The starting design is a nanobody modelled against a bacterial type II toxin of the RelE/ParE family. Binding predictions here, structures and outcomes alike, come from computation rather than measurement.

Target: MKRVVVRPAAASDIEDAYRWYESQRAGLGDEFLAALRLAQDRLLEHPEAYPVLHRDTRRALIPERFPYGLFYRIYGDMIVVVACMHANRDPRRWQRRS

Starting nanobody, numbered sequentially: QVQLQESGGGLVQAGGSLRLSCAGSGRIDDISFTAWFRQAPGKEREFVSSISLYDGRTVYRDSVKGRFTIARDNAANAVYLQMNSLKPEDTAVYYCAAFLVDILKLYWGQGTQVTVSS

This is the structural model for those sequences.
Amino acid sequence: MKRVVVRPAAASDIEDAYRWYESQRAGLGDEFLAALRLAQDRLLEHPEAYPVLHRDTRRALIPERFPYGLFYRIYGDMIVVVACMHANRDPRRWQRRS
Amino acid sequence: QVQLQESGGGLVQAGGSLRLSCAGSGRIDDISFTAWFRQAPGKEREFVSSISLYDGRTVYRDSVKGRFTIARDNAANAVYLQMNSLKPEDTAVYYCAAFLVDILKLYWGQGTQVTVSS
């Protein structure tokens, strides 16, 4: 059975995105978190659905209007989220995370 | 889950100080961040400050930088917001929020009123 674990740097990414969306419109951050939960649920069902982009890191796409990716690795029964970043961000920002 | 209780609000003159506290109960070990938001009458809720419970990093809304300080009270399992040099535009209900990243959910307190008189 797979479990999702979010690393501290990825948690910070998610807070930063939530805060930014809330600054655009109250409630938009809540919509972002809901889209993230859908992406997380898909990972729990199909952890290998997305190709490896760099070393052992894969990118799950966030649904709807949110151009963010969840960057994750699979370790046995664990799905470890290492980053949550805008799709056009410099890839080195998530590639250097361990 | 998590229940949050704010305290420390009240009426203060412009230029004065208040210290808000946010005490958590329940699954508090799972909290990744604690944040303060505020909402003035007729306005949208806005972010004020946050602190990471992983490494202590802080974020501030630009309009409160240098006047407000968020910090962790390890002895009380609480987060506080020290508000100095208060202005009438700081008048709002202040809400504490705790983010549990593993379930992607925010928990909110009931709010505490801060009123800054001119």

The nanobody's CDR1, CDR2 and framework lie along the target helix spanning Pro8 to Glu22, while CDR3 reaches a nonpolar patch around the target's Ile14, Leu33 and Leu36. Each step swaps nanobody residues in the parent, the best design so far.

What does Leu104Asn do in CDR3? It gives a poorer predicted binder. Leucine touches the target's Ile14, Leu36, Arg37 and Gln40. Asparagine hydrogen-bonds to Gln40 and the Leu33 backbone but leaves Ile14, and those bonds probably cannot repay burying a polar group here.

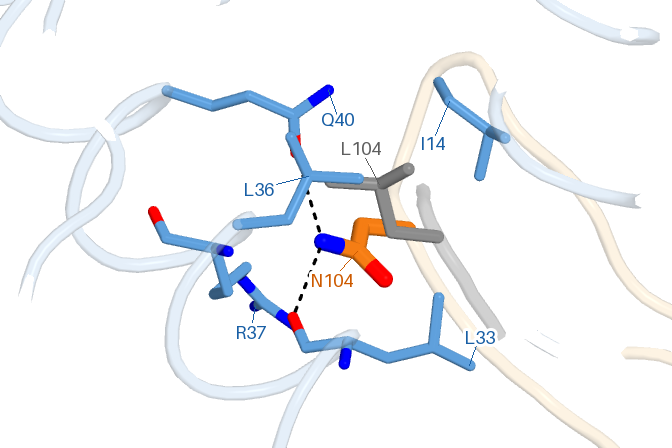
Leu104Asn beside Ile14, Leu33 and Gln40, with the old side chain gray, the new one orange and target residues blue. Each close-up shows one of several predicted models, with close polar atoms joined by dashes; the text counts only contacts that most of the models share.

How about Phe33Trp in CDR1 with Asp102Glu in CDR3? The pair makes a better predicted binder and becomes the parent. Tryptophan keeps the target's Glu15 and trades Ala11 and Ser12 for Tyr18. Where aspartate only grazed the target, the longer glutamate lies against Val5 and Val6 and hydrogen-bonds to the Val6 backbone, while its own backbone bonds to Gln40. Either swap could be responsible.

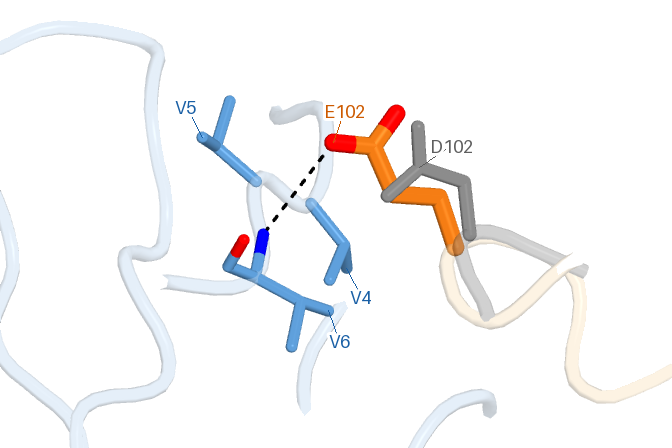
Asp102Glu beside the target's Val4, Val5 and Val6.

What happens with Tyr54Phe in CDR2? Predicted binding is about level, so the parent stays. Both rings rest on the target's Pro8 and Ala11, suggesting that the hydroxyl adds little.

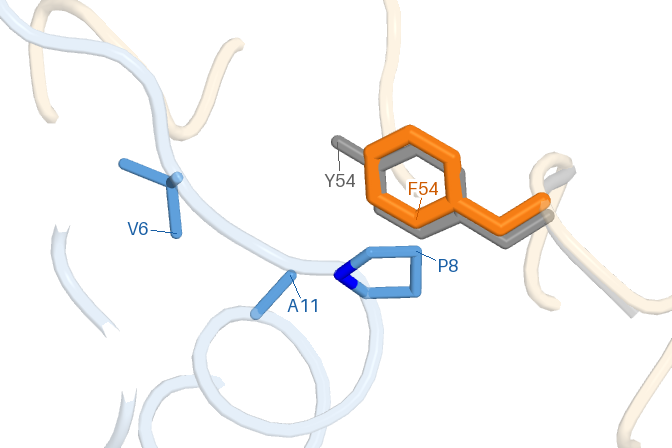
Tyr54Phe near the target's Pro8 and Ala11.

And Trp33Asn with Leu104His? This is a far poorer predicted binder, with no reliable placement on the target. Both swaps put polar groups where larger or greasier ones packed, against Glu15 and Tyr18 and in the Ile14 patch. Their effects cannot be separated.

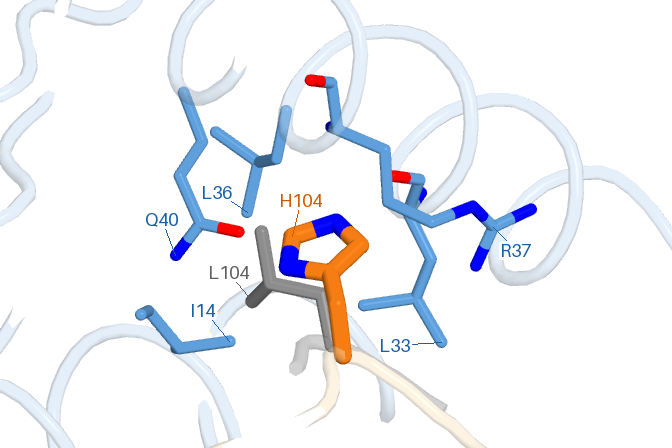
Leu104His laid onto the parent's pose, near Ile14, Leu36 and Arg37.

How does Leu104Phe fare? It is neither a better nor a poorer predicted binder. The ring keeps all of leucine's partners and the backbone hydrogen bond to the target's Arg37, so the site seems to have room for a larger nonpolar group.

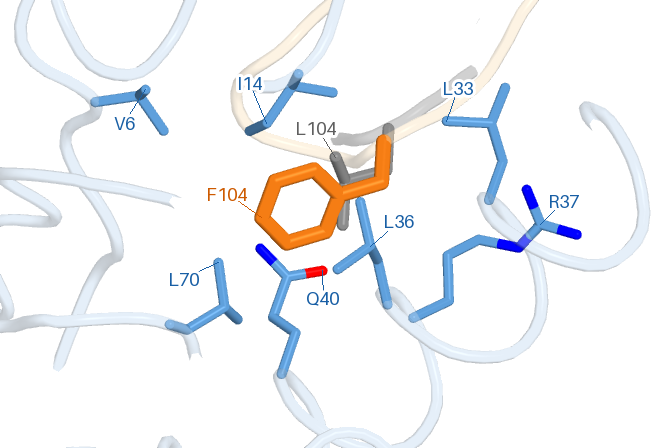
Leu104Phe among the target's Ile14, Leu36, Arg37 and Gln40.

What about Ser50Tyr in CDR2 with Glu102Phe? The result is a far poorer predicted binder. Tyrosine trades serine's hydrogen bond to the target's Glu15 for one to Ser12. Phenylalanine, with no polar side chain to offer the Val6 backbone, loses both of glutamate's bonds and only brushes the target. Both swaps may contribute.

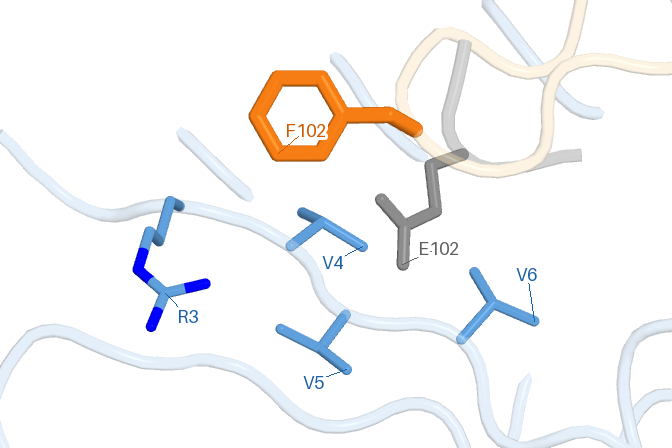
Glu102Phe beside the target's Val4, Val5 and Val6.

Where does Tyr54His lead? Predicted binding hardly moves. Histidine stays on the target's Pro8 and exchanges the Ala11 contact for a hydrogen bond to Ser12, so a more polar ring apparently serves too.

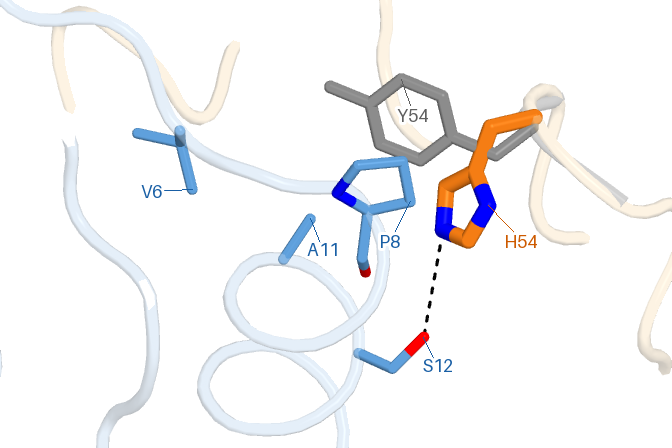
Tyr54His near the target's Pro8, Ala11 and Ser12.

What comes of Val101Phe in CDR3? It yields a far poorer predicted binder. Valine fits against the target's Val6 and Ala11, whereas the ring touches Val6 and Ile14. Next door, the nanobody's Glu102 loses its bonds to Val6 and Gln40, suggesting that the bulk pushes the loop out of place.

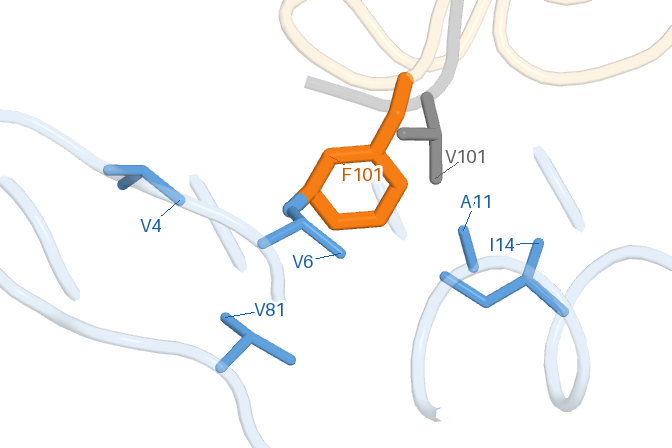
Val101Phe among the target's Val6, Ala11 and Ile14.

What if Ser50Tyr comes with Leu104Asn? This design is a far poorer predicted binder. Tyrosine touches the target's Glu15 without hydrogen-bonding, asparagine leaves Ile14 and Leu36, and the nanobody's Lys105 ends up near the like-charged Arg37. Asparagine alone cost less on the starting design, so tyrosine probably adds to the loss.

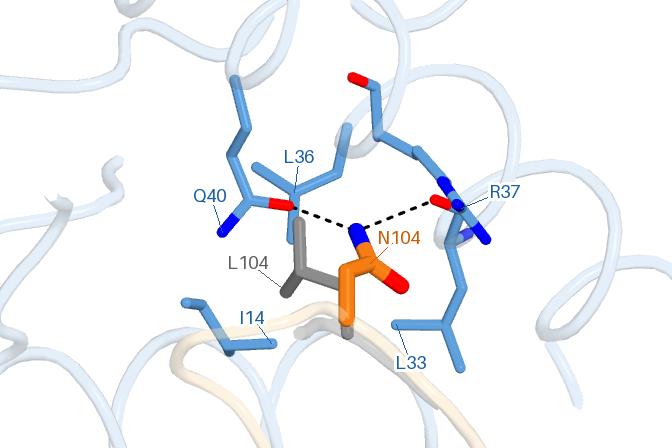
Leu104Asn near the target's Leu33, Arg37 and Gln40.

How does Leu104Ile compare? It is a comparable predicted binder. Isoleucine touches the target's Leu33 instead of Ile14 and lacks the backbone bond to Arg37. Nonpolar character seems to matter more than exact shape.

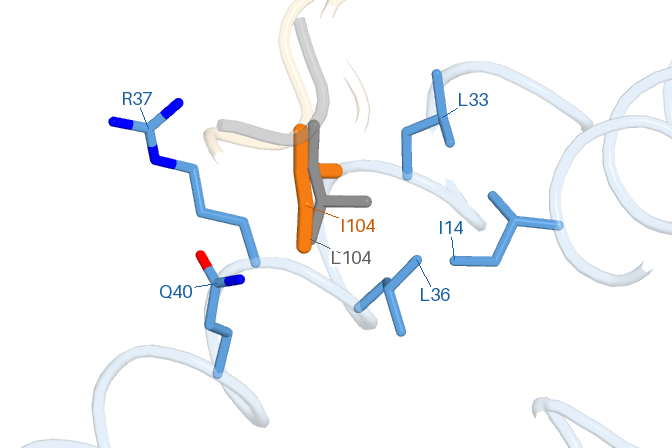
Leu104Ile among the target's Ile14, Leu33 and Leu36.

And Ser50Gly with Leu104Gly? They make a far poorer predicted binder, with no dependable pose. Glycine removes both the hydroxyl facing the target's Glu15 and the side chain filling the nonpolar patch, and may also loosen the backbone.

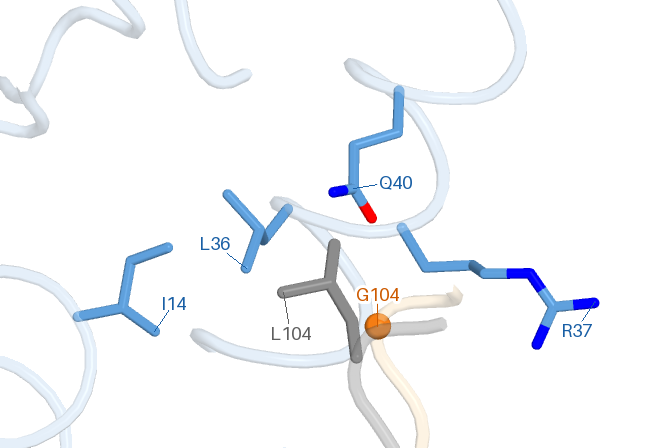
Leu104Gly near the target's Ile14, Leu36 and Arg37.

What does Ser50Ala do alone? A poorer predicted binder results. Alanine lacks the hydroxyl that bonds to the target's Glu15 and scarcely reaches it. A small polar group seems better suited beside that charge.

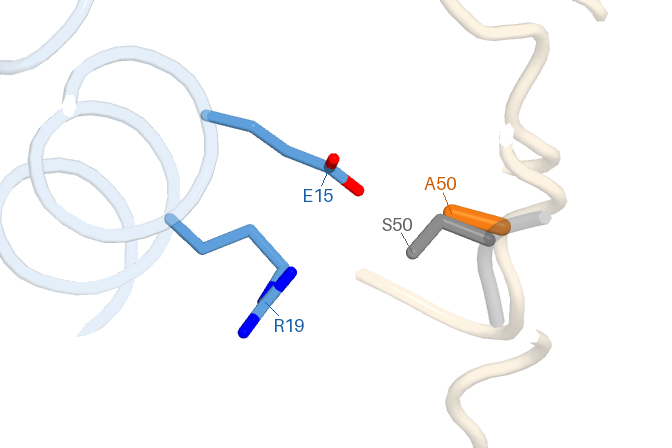
Ser50Ala near the target's Glu15 and Arg19.

How about Arg57Leu in CDR2 with Leu104Asp? This one is a far poorer predicted binder, and its placement is uncertain. In the parent, arginine forms salt bridges with the target's Glu15 and Asp16, despite lying near Arg19. Leucine cannot form these, and aspartate brings charge to the nonpolar patch. Either could be costly.

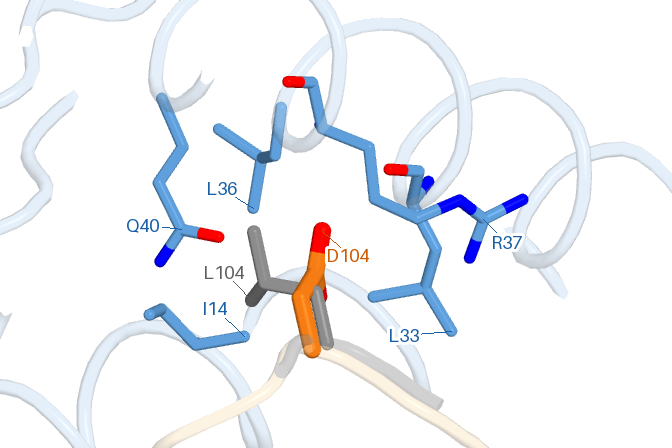
Leu104Asp laid onto the parent's pose, near Ile14, Leu36 and Arg37.

What follows from Val59Gln in CDR2? The design becomes a poorer predicted binder. Both side chains lie against the target's Arg19, and the nanobody's Arg57 is no longer close to that like charge, so the contacts leave the loss unexplained.

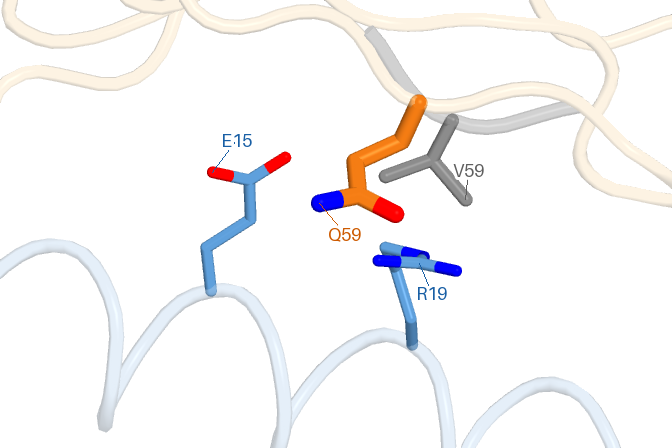
Val59Gln near the target's Glu15 and Arg19.

And Leu104Val? Predicted binding is much the same. Valine gives up the target's Ile14 and Gln40 but touches Leu33, Leu36 and Arg37 and keeps the backbone bond. Losing Ile14 alone therefore seems insufficient to explain asparagine's result.

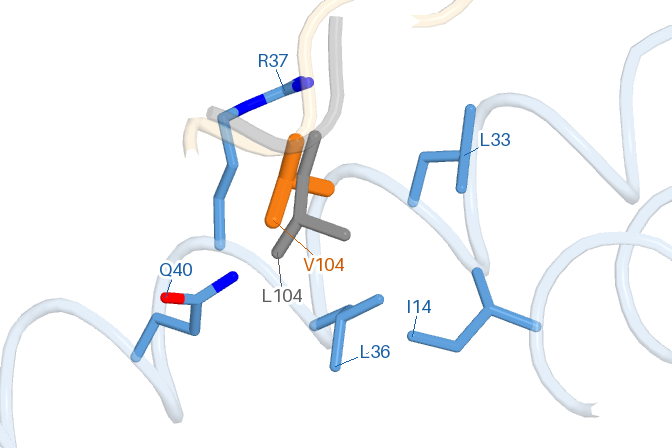
Leu104Val among the target's Leu33, Leu36 and Arg37.

What does Phe99Leu do in CDR3? It produces a better predicted binder, which becomes the parent. Phenylalanine pressed on the target's Ile14 and Leu33, while leucine only skims Glu15 and Leu33. The nanobody's Val101 now reaches Ile14 and its Arg57 hydrogen-bonds to Ser12, although Ser50 loses its bond to Glu15. The smaller side chain may let its neighbours settle more closely.

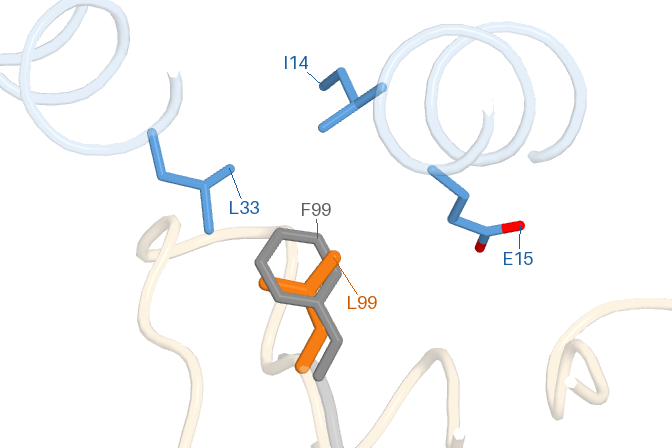
Phe99Leu near the target's Ile14, Glu15 and Leu33.

How do Tyr54Gln and Leu104Ile fare together? They give a poorer predicted binder. Glutamine makes only glancing contact with the target's Pro8 and Ala11, while isoleucine again trades Ile14 for Leu33. Since isoleucine was neutral on the previous parent, the missing ring is the likelier cause.

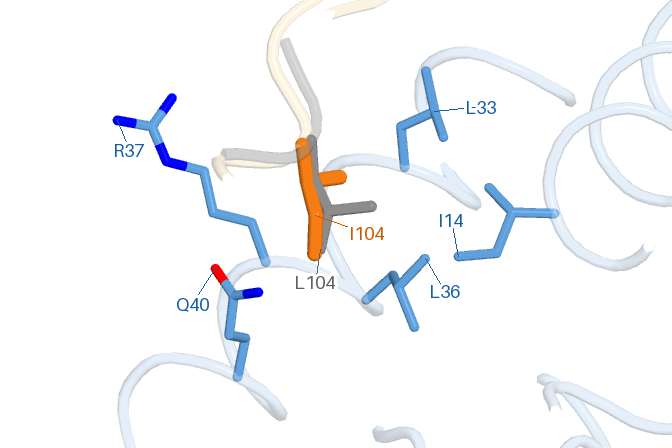
Leu104Ile beside the target's Leu33, Leu36 and Gln40.

What about Ser32Arg in CDR1? It is a poorer predicted binder. Like serine, arginine hardly meets the target's Glu15, and no salt bridge forms. The nanobody's Arg57 loses its bond to Ser12, which may account for the drop.

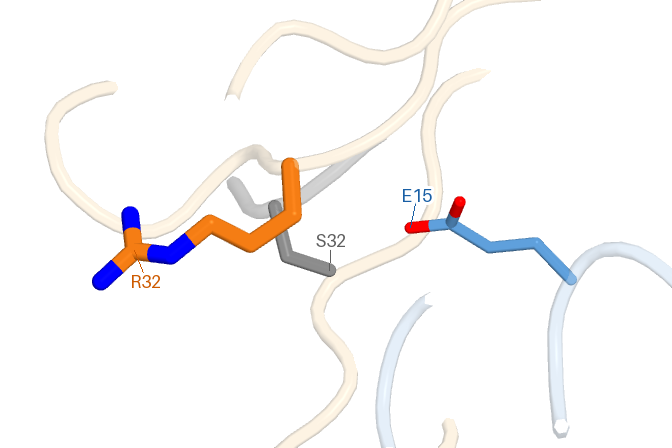
Ser32Arg near the target's Glu15.

What happens with Arg57Pro and, in CDR3, Leu106Tyr? Together they make a far poorer predicted binder. Proline forfeits arginine's bond to the target's Ser12 and salt bridge with Asp16. Tyrosine keeps leucine's contact with Tyr18 and adds Leu33, but the framework loses its hold on Tyr18 and Ala26. Neither swap is tested alone.

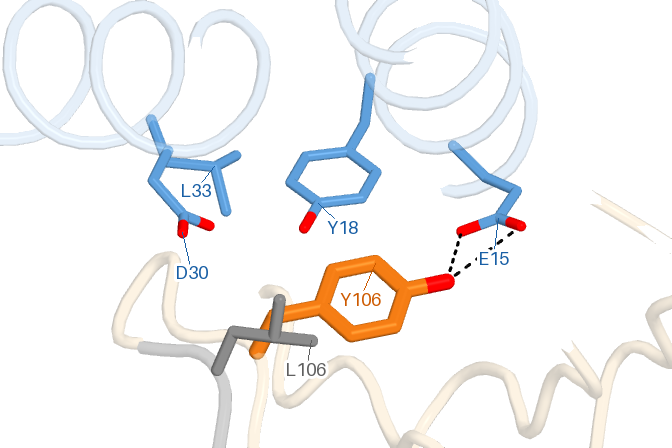
Leu106Tyr near the target's Tyr18 and Leu33.

The best design overall carries Phe33Trp, Phe99Leu and Asp102Glu. It is a far better predicted binder than the start, with a confidently modelled interface.

Final nanobody: QVQLQESGGGLVQAGGSLRLSCAGSGRIDDISWTAWFRQAPGKEREFVSSISLYDGRTVYRDSVKGRFTIARDNAANAVYLQMNSLKPEDTAVYYCAALLVEILKLYWGQGTQVTVSS

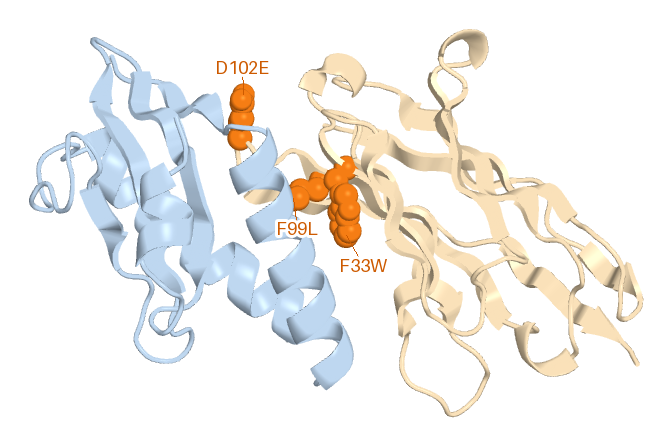
The final complex, with the target pale blue, the nanobody pale orange and side chains that differ from the start as orange spheres.

For this target, the predictions favor a CDR3 that is nonpolar without being crowded. Nanobody position 104 takes leucine, isoleucine, valine or phenylalanine against the target's Leu36 and Arg37. Position 101 prefers valine and 99 prefers leucine over phenylalanine. Glu102, bonding to the Val6 backbone, and Trp33, against Glu15 and Tyr18, are favored as a pair.

Along the helix, the predictions favor a ring at 54 over the target's Pro8, serine at 50 and valine at 59. Arg57 pairs with the target's Asp16 and looks worth keeping, though it is only ever replaced alongside another swap. The best design also retains the framework's Arg45, bridging to the target's Glu22 and Asp30, and Phe37, Phe47 and CDR3's Leu106 against Tyr18 and Arg19. The predictions argue against polar, charged or absent side chains at 104, a bulky ring at 101 and arginine at 32.